# Engineering a minibinder for an HMA domain-containing protein

Target, an HMA domain-containing protein: MKRAKLLIVFLLVTIAFSSNAQSKKLVKESFKVWGKCDMCQERIEDFSYEIEGVKFCRWNISTKIFNVKYDPKKTSTEKIQKAIASIGHDTELYSAKEEDYNNLHFCCKYERKK

Starting binder: DFSLKRLFMYLVRELRKNPKNGNPKKIEEYIAELEKFDLPEDLKKMLKTVKDFDEEELDKFVDKFAEYLD

Predicted complex (target, then binder):
């Protein structure tokens, strides 16, 4: 009886601890996204902001570095990079399809990833 | 109906355009729209002076605001 009560208390403590550990801590990540101009910045940022779990993002035109803060329970760097590639912009993990790149506006035709 | 999240992103993007060269009308419009939301007091205080933030202050604002967003 005493051991069973102790196990119940221990289990309740671990559940509460796990819940606190899983509270809304955002992941901050940076990765290169290929692009060229201010139009690319708006295109990349506005699209990425609609990805579920993305809380903030910024693409630096000069460095090509994409900074993102996201909820890891809803998305991941892989999902974000794949989504950005699907609109024609190469990322570190994924290359855009040729047709999606070719459909970009002329001023957005960046030099592609190798 | 712009969400709180979109207004936040638009404000920060405008503030980061060339230091102090963002469109002042847009910045004030975004701030005014953000102030209509029931924000925590620390974010409300930051909004009052956010247009004058340097790069470090703006990064802190972004971190606080992003953590507040659901």
């Amino acid at each position: 009886m005493k051991r069973a009560k102790l196990l119940i208390v221990f289990l309740l403590v671990t559940i509460a601890f796990s819940s606190n550990a899983q509270s809304k801590k955002l992941v901050k990540e940076s990765f290169k996204v290929w692009g060229k101009c201010d139009m690319c910045q708006e295109r990349i940022e506005d699209f990425s902001y609609e990805i579920e779990g993305v809380k903030f993002c910024r693409w630096n035109i000069s460095t090509k570095i994409f900074n993102v803060k996201y909820d890891p329970k809803k998305t991941s760097t892989e999902k974000i990079q794949k989504a950005i590639a699907s609109i024609g912009h190469d990322t570190e993990l994924y290359s855009a399809k040729e047709e999606d790149y070719n459909n970009l506006h002329f001023c957005c035709k960046y030099e592609r990833k190798k | 109906d712009f969400s709180l999240k979109r207004l936040f992103m638009y404000l920060v993007r405008e503030l980061r355009k060339n230091p102090k060269n963002g469109n002042p009308k847009k910045i004030e419009e975004y701030i005014a729209e953000l102030e209509k939301f029931d924000l925590p007091e620390d974010l409300k205080k930051m909004l009052k002076t956010v247009k004058d933030f340097d790069e470090e202050e703006l990064d802190k604002f972004v971190d606080k605001f992003a953590e507040y967003l659901d």

All structures and binding outcomes described here were predicted by computation, not measured.

## The first helix and the tail

Variant 1 carried K5D/D70G. Binder K5, in the first helix, had rested against target Y49 and hydrogen-bonded to the backbone of Y49 and V54. D70, at the tip of the binder's tail, had formed a salt bridge with target K24 and a backbone hydrogen bond to target K55. Once these swaps were made, the predicted interaction was severely undermined. No reliable binding pose emerged. Lost polar contacts at either position could have been responsible.

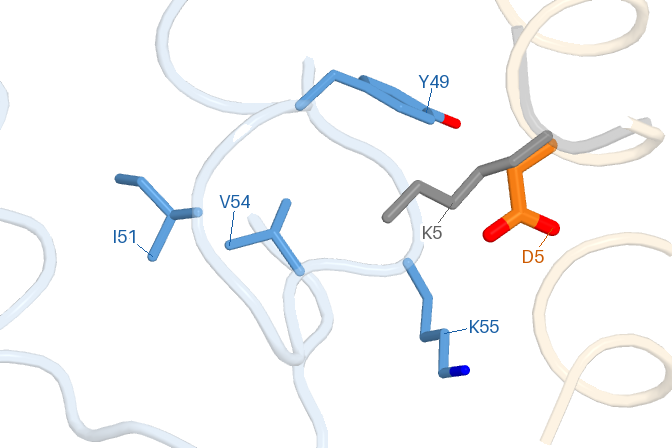
The K5D swap, with the old side chain in gray, the new one in orange, and target Y49, I51, V54 and K55 in blue. Only one of the repeated predictions is pictured each time, with dashes for its possible hydrogen bonds; some don't hold up in repeat predictions, and the text doesn't count them.

Variant 2 introduced R13F into the starting design. Binder R13 had lain against target E42 and formed salt bridges with E45 and D46 on the same target helix. Carrying R13F, the design was expected to bind far more weakly than the running best. It could not be placed on the target with confidence, probably because an uncharged ring cannot pair with those carboxylates.

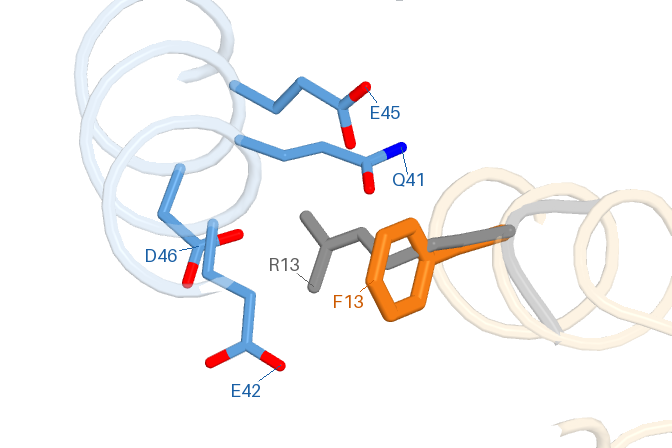
R13F, overlaid on the earlier pose, with target Q41, E42, E45 and D46.

Variant 3, V12I/R13Y, changed the same arginine and its neighbor V12, which had touched target F56. Following these swaps, the binder was predicted to hold the target much less tightly. Its placement was again uncertain. A tyrosine hydroxyl was presumably no substitute for a positive charge, although the bulkier I12 may also have contributed.

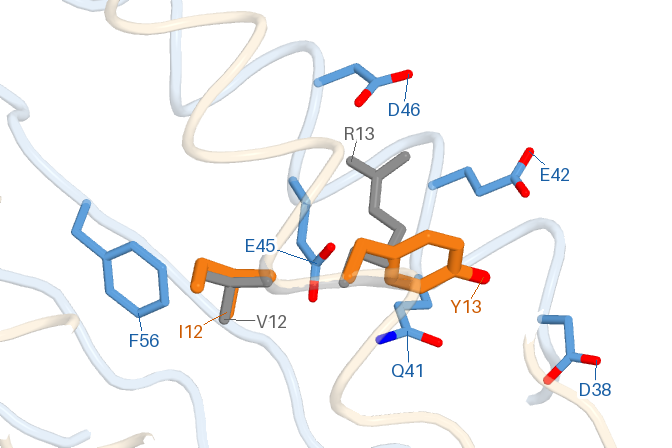
V12I/R13Y, overlaid on the earlier pose, with target residues including E42, E45, D46 and F56.

Variant 4 combined R16Y/D70E. Binder R16 had pressed against target R58, bringing like charges together, while D70 had engaged target K24 and K55. Against the running best, the pair was predicted to give a far better binder. Y16 lay against target F56 and R58, and E70 kept the backbone hydrogen bond to K55 but lacked the bridge to K24. Replacing charge repulsion with aromatic packing was a plausible explanation, though neither swap was tested alone. This variant became the running best.

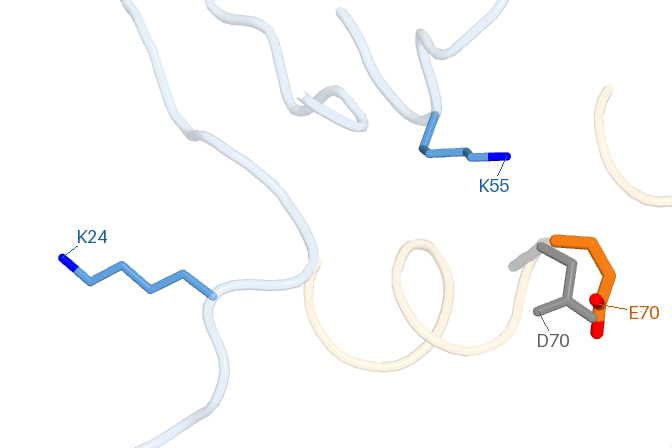
D70E with target K24 and K55.

## The fourth helix and the tail

Variant 5 placed E55Q/E67L in the fourth helix. Binder E55 had formed a salt bridge with target R58, and E67 had grazed target L26. Once both swaps were made, the modelled interaction was roughly preserved. Q55 made no lasting contact, whereas L67 settled against target K24 and L26 and hydrogen-bonded to K24 through its backbone. The gain may have offset the loss. Neither swap was kept.

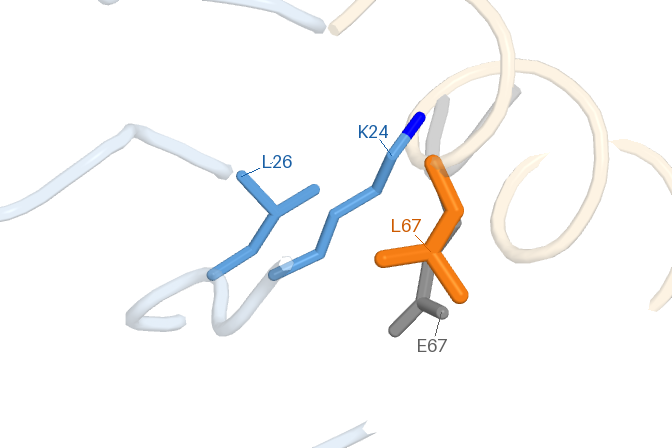
E67L with target K24 and L26.

Variant 6 altered the tail with L69K/E70G. Binder L69 had brushed target K55, the residue bonded to the backbone of E70. Carrying these swaps, the design was predicted to be a much weaker binder than the running best. Neither new residue stayed in contact with the target. Glycine may have loosened the tail, and the shift toward positive charge probably suited the nearby target lysines poorly.

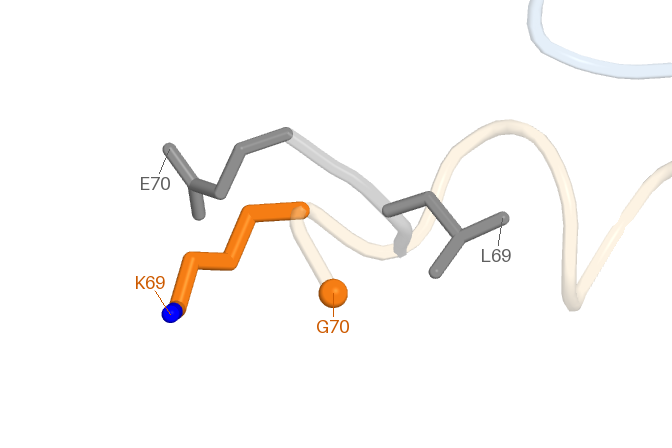
L69K/E70G, with the old binder overlaid on the new pose and no target residue near enough to draw.

## The face meeting target D46, Y49 and F56

Variant 7 made the single swap M9K. Binder M9 had rested against target D46 and Y49. Following this swap, the binder was expected to bind more tightly. K9 retained the Y49 contact and formed a salt bridge with D46, although binder R6 lost its bridge to target E50. Lysine seemed to fit this particular spot, offering a hydrocarbon stem to the ring and an amino group at a suitable distance from the acid. M9K joined R16Y/D70E in the running best.

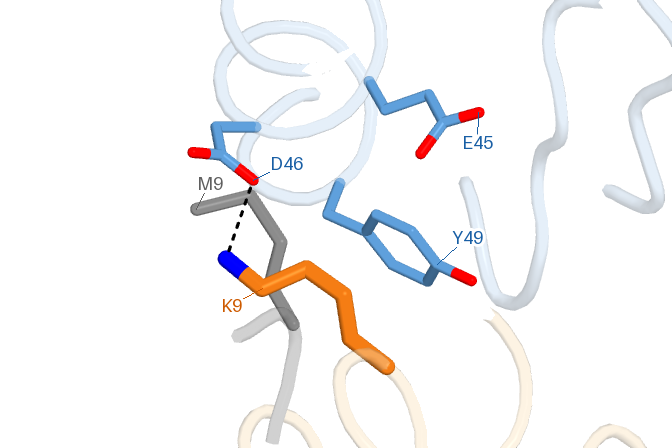
M9K with target E45, D46 and Y49.

Variant 8 carried V12T/Y68H. Binder V12 had touched target F56, while Y68 had no regular partner on the target. Against the running best, these swaps were predicted to leave binding essentially unchanged. T12 still met F56, H68 grazed target K24, and binder L69 now leaned on target K55. Threonine has a branched shape much like valine's, which probably preserved the fit. The swaps were not carried forward.

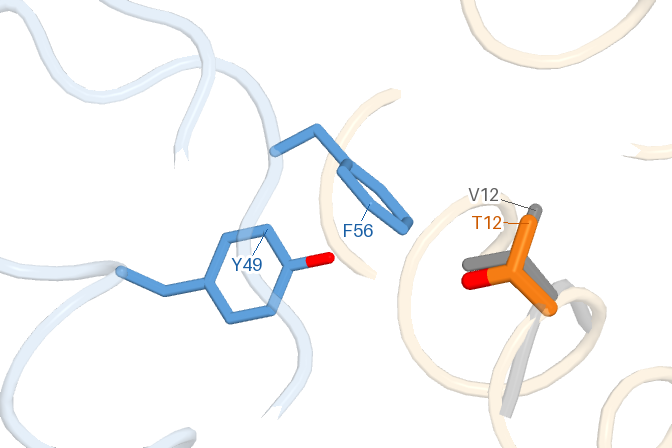
V12T with target Y49 and F56.

## The loops and the contact with target E45 and D46

Variant 9 combined N21Q/E70Q. Binder N21, in a loop, had made no sustained target contact, and E70 had bonded through its backbone to target K55. Once the swaps were made, the computed interaction was weakened. Q21 remained unengaged, while Q70 traded the K55 bond for a hydrogen bond to the backbone of target K24 and contact with L26. Losing a negative charge near the target lysines was a possible cause, but this pair could not settle the matter.

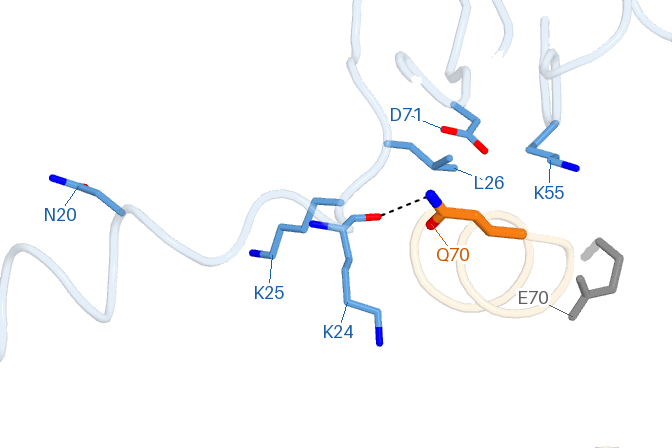
E70Q with target residues including K24, K25, L26 and K55.

Variant 10 carried R13K/L69A. Binder R13 had paired with target E45 and D46, and L69 had lightly touched target K55. With these swaps, the design was predicted to bind far more weakly than the running best. No dependable pose was found. Lysine kept the charge, so arginine's reach and its broad, hydrogen-bonding guanidinium group may also have mattered, though a cost from L69A could not be excluded.

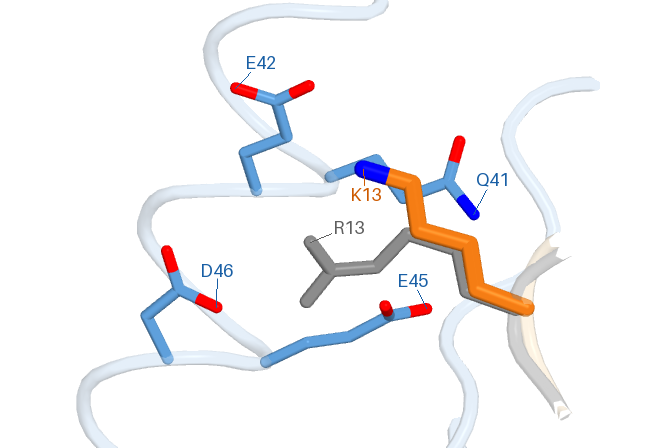
R13K, overlaid on the earlier pose, with target Q41, E42, E45 and D46.

Variant 11 made E70Q alone, at the tail residue bonded to target K55. Following this swap, the binder was expected to bind less tightly. Q70 again left K55, bonding to the backbone of target K24 and lying against K24 and L26. This swap was therefore enough to account for variant 9. Because glutamine is about the size of glutamate, the result suggested that the negative charge was useful even without a steady salt bridge.

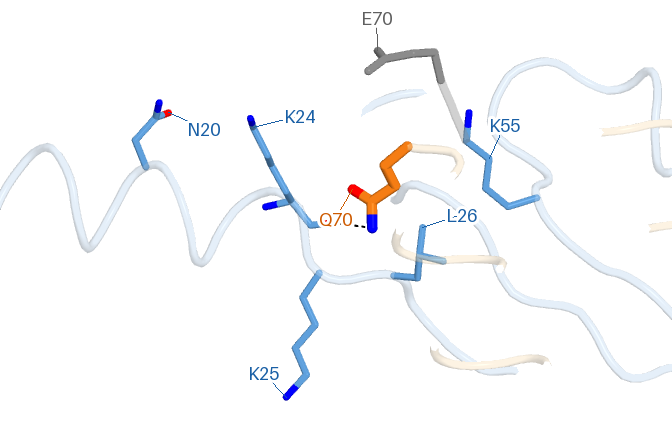
E70Q with target N20, K24, K25, L26 and K55.

## The third helix and the interface rim

Variant 12 introduced D52N in the binder's third helix, where D52 had no persistent target contact. Against the running best, the swap was predicted to leave binding about the same. N52 was equally uninvolved, which probably explained why the charge made little difference. The swap was not kept.

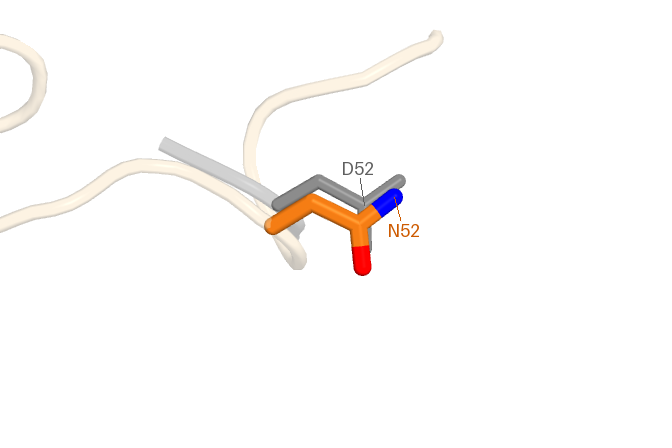
D52N, with no target residue near enough to draw.

Variant 13 made D59E in the fourth helix, at another binder position without a steady partner. Once it was made, the modelled interaction stayed much as in the running best. The longer E59 just reached target K69, apparently too glancingly to help, and D59 was retained.

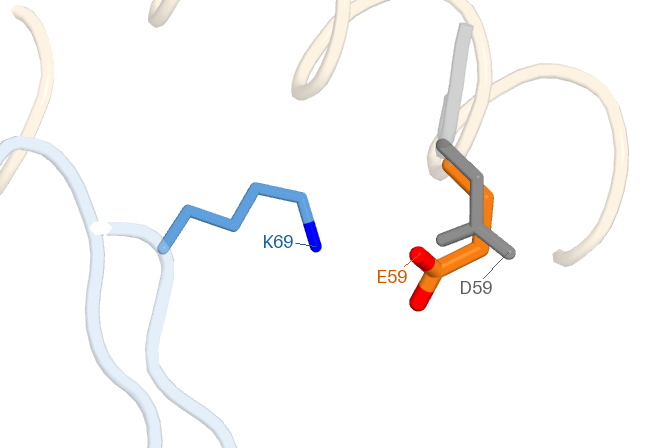
D59E with target K69.

Variant 14 returned to the third helix with K44R. Binder K44 had not consistently touched the target. Carrying K44R, the design was expected to bind about as well as the running best. R44 found no partner either, as might be anticipated for a conservative swap outside the interface. The running best was unchanged.

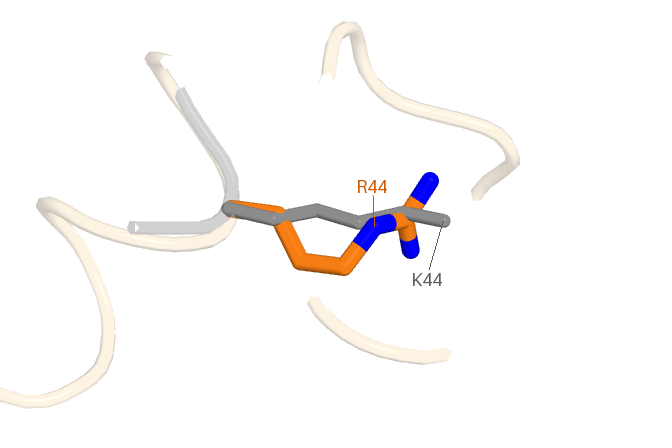
K44R, with no target residue near enough to draw.

## The loops and the first helix

Variant 15 combined N18P/E70Q. Binder N18, in the loop after the first helix, had made no lasting target contact, while E70 had bonded to target K55. Following these swaps, the binder was predicted to bind much less tightly. The pose shifted, P18 remained out of steady contact, and Q70 only skimmed target L26 and K55. Since E70Q alone had cost less, proline probably added to the damage, perhaps by constraining the loop backbone.

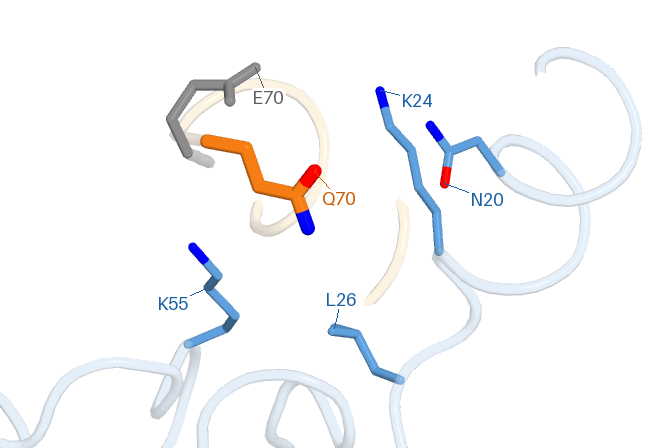
E70Q with target N20, K24, L26 and K55.

Variant 16 made K9R. Binder K9 had formed a salt bridge with target D46 and rested against Y49. Against the running best, K9R was predicted to give a far poorer binder. Yet R9 kept these contacts and added a salt bridge to target E50, so the contacts did not explain the result. Positive charge alone was evidently not enough here.

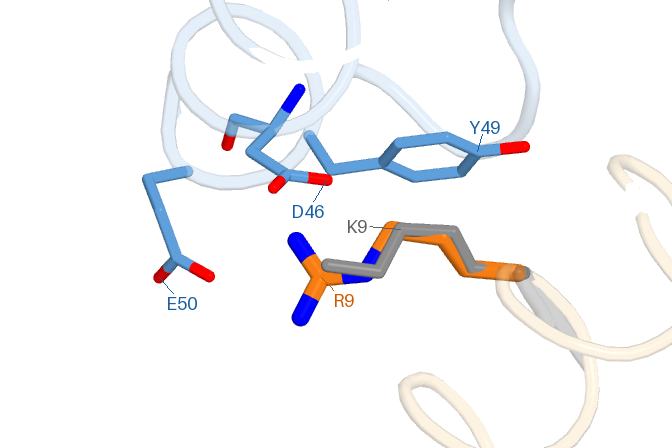
K9R with target D46, Y49 and E50.

## The whole interface

The best design overall was variant 7, which carried M9K/R16Y/D70E and was predicted to bind far better than the starting design, with a confidently modelled interface.

Final binder: DFSLKRLFKYLVRELYKNPKNGNPKKIEEYIAELEKFDLPEDLKKMLKTVKDFDEEELDKFVDKFAEYLE

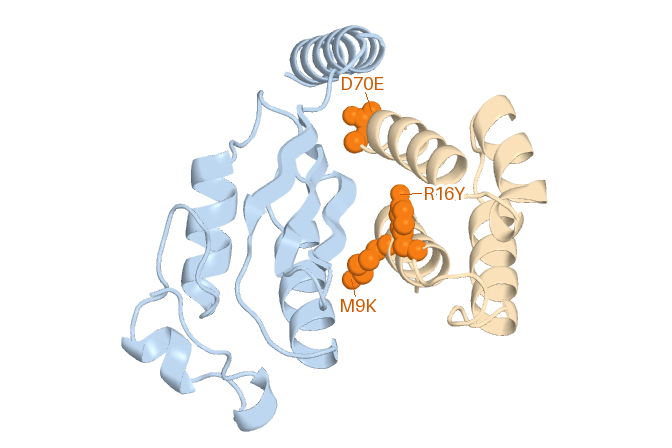
The final complex, with the target in pale blue, the binder in pale orange, and the side chains changed by M9K/R16Y/D70E as orange spheres.

The predictions favored a binder whose first helix met the target's acidic helix with particular basic side chains: arginine at position 13 for target E45 and D46, and lysine at position 9 for target D46 and Y49. Binder K5 added hydrogen bonds to the target backbone at Y49 and V54. Around target F56, the favored design gathered aromatic and compact branched side chains at F8, V12, Y16 and V62, with threonine apparently tolerated at position 12. Acidic residues faced the target's lysines, binder D63 pairing with K28 and K69 and binder E70 holding K55 through its backbone. Positions 8, 62 and 63 were never varied, so their roles rested on modelled contacts alone.

The predictions argued against replacing binder R13, putting arginine at position 9, or removing the negative charge at position 70. Paired swaps suggested, less firmly, avoiding an acid at position 5, proline at position 18, and a positive charge at position 16 beside target R58. Conservative swaps at binder positions 44, 52 and 59 offered no predicted gain.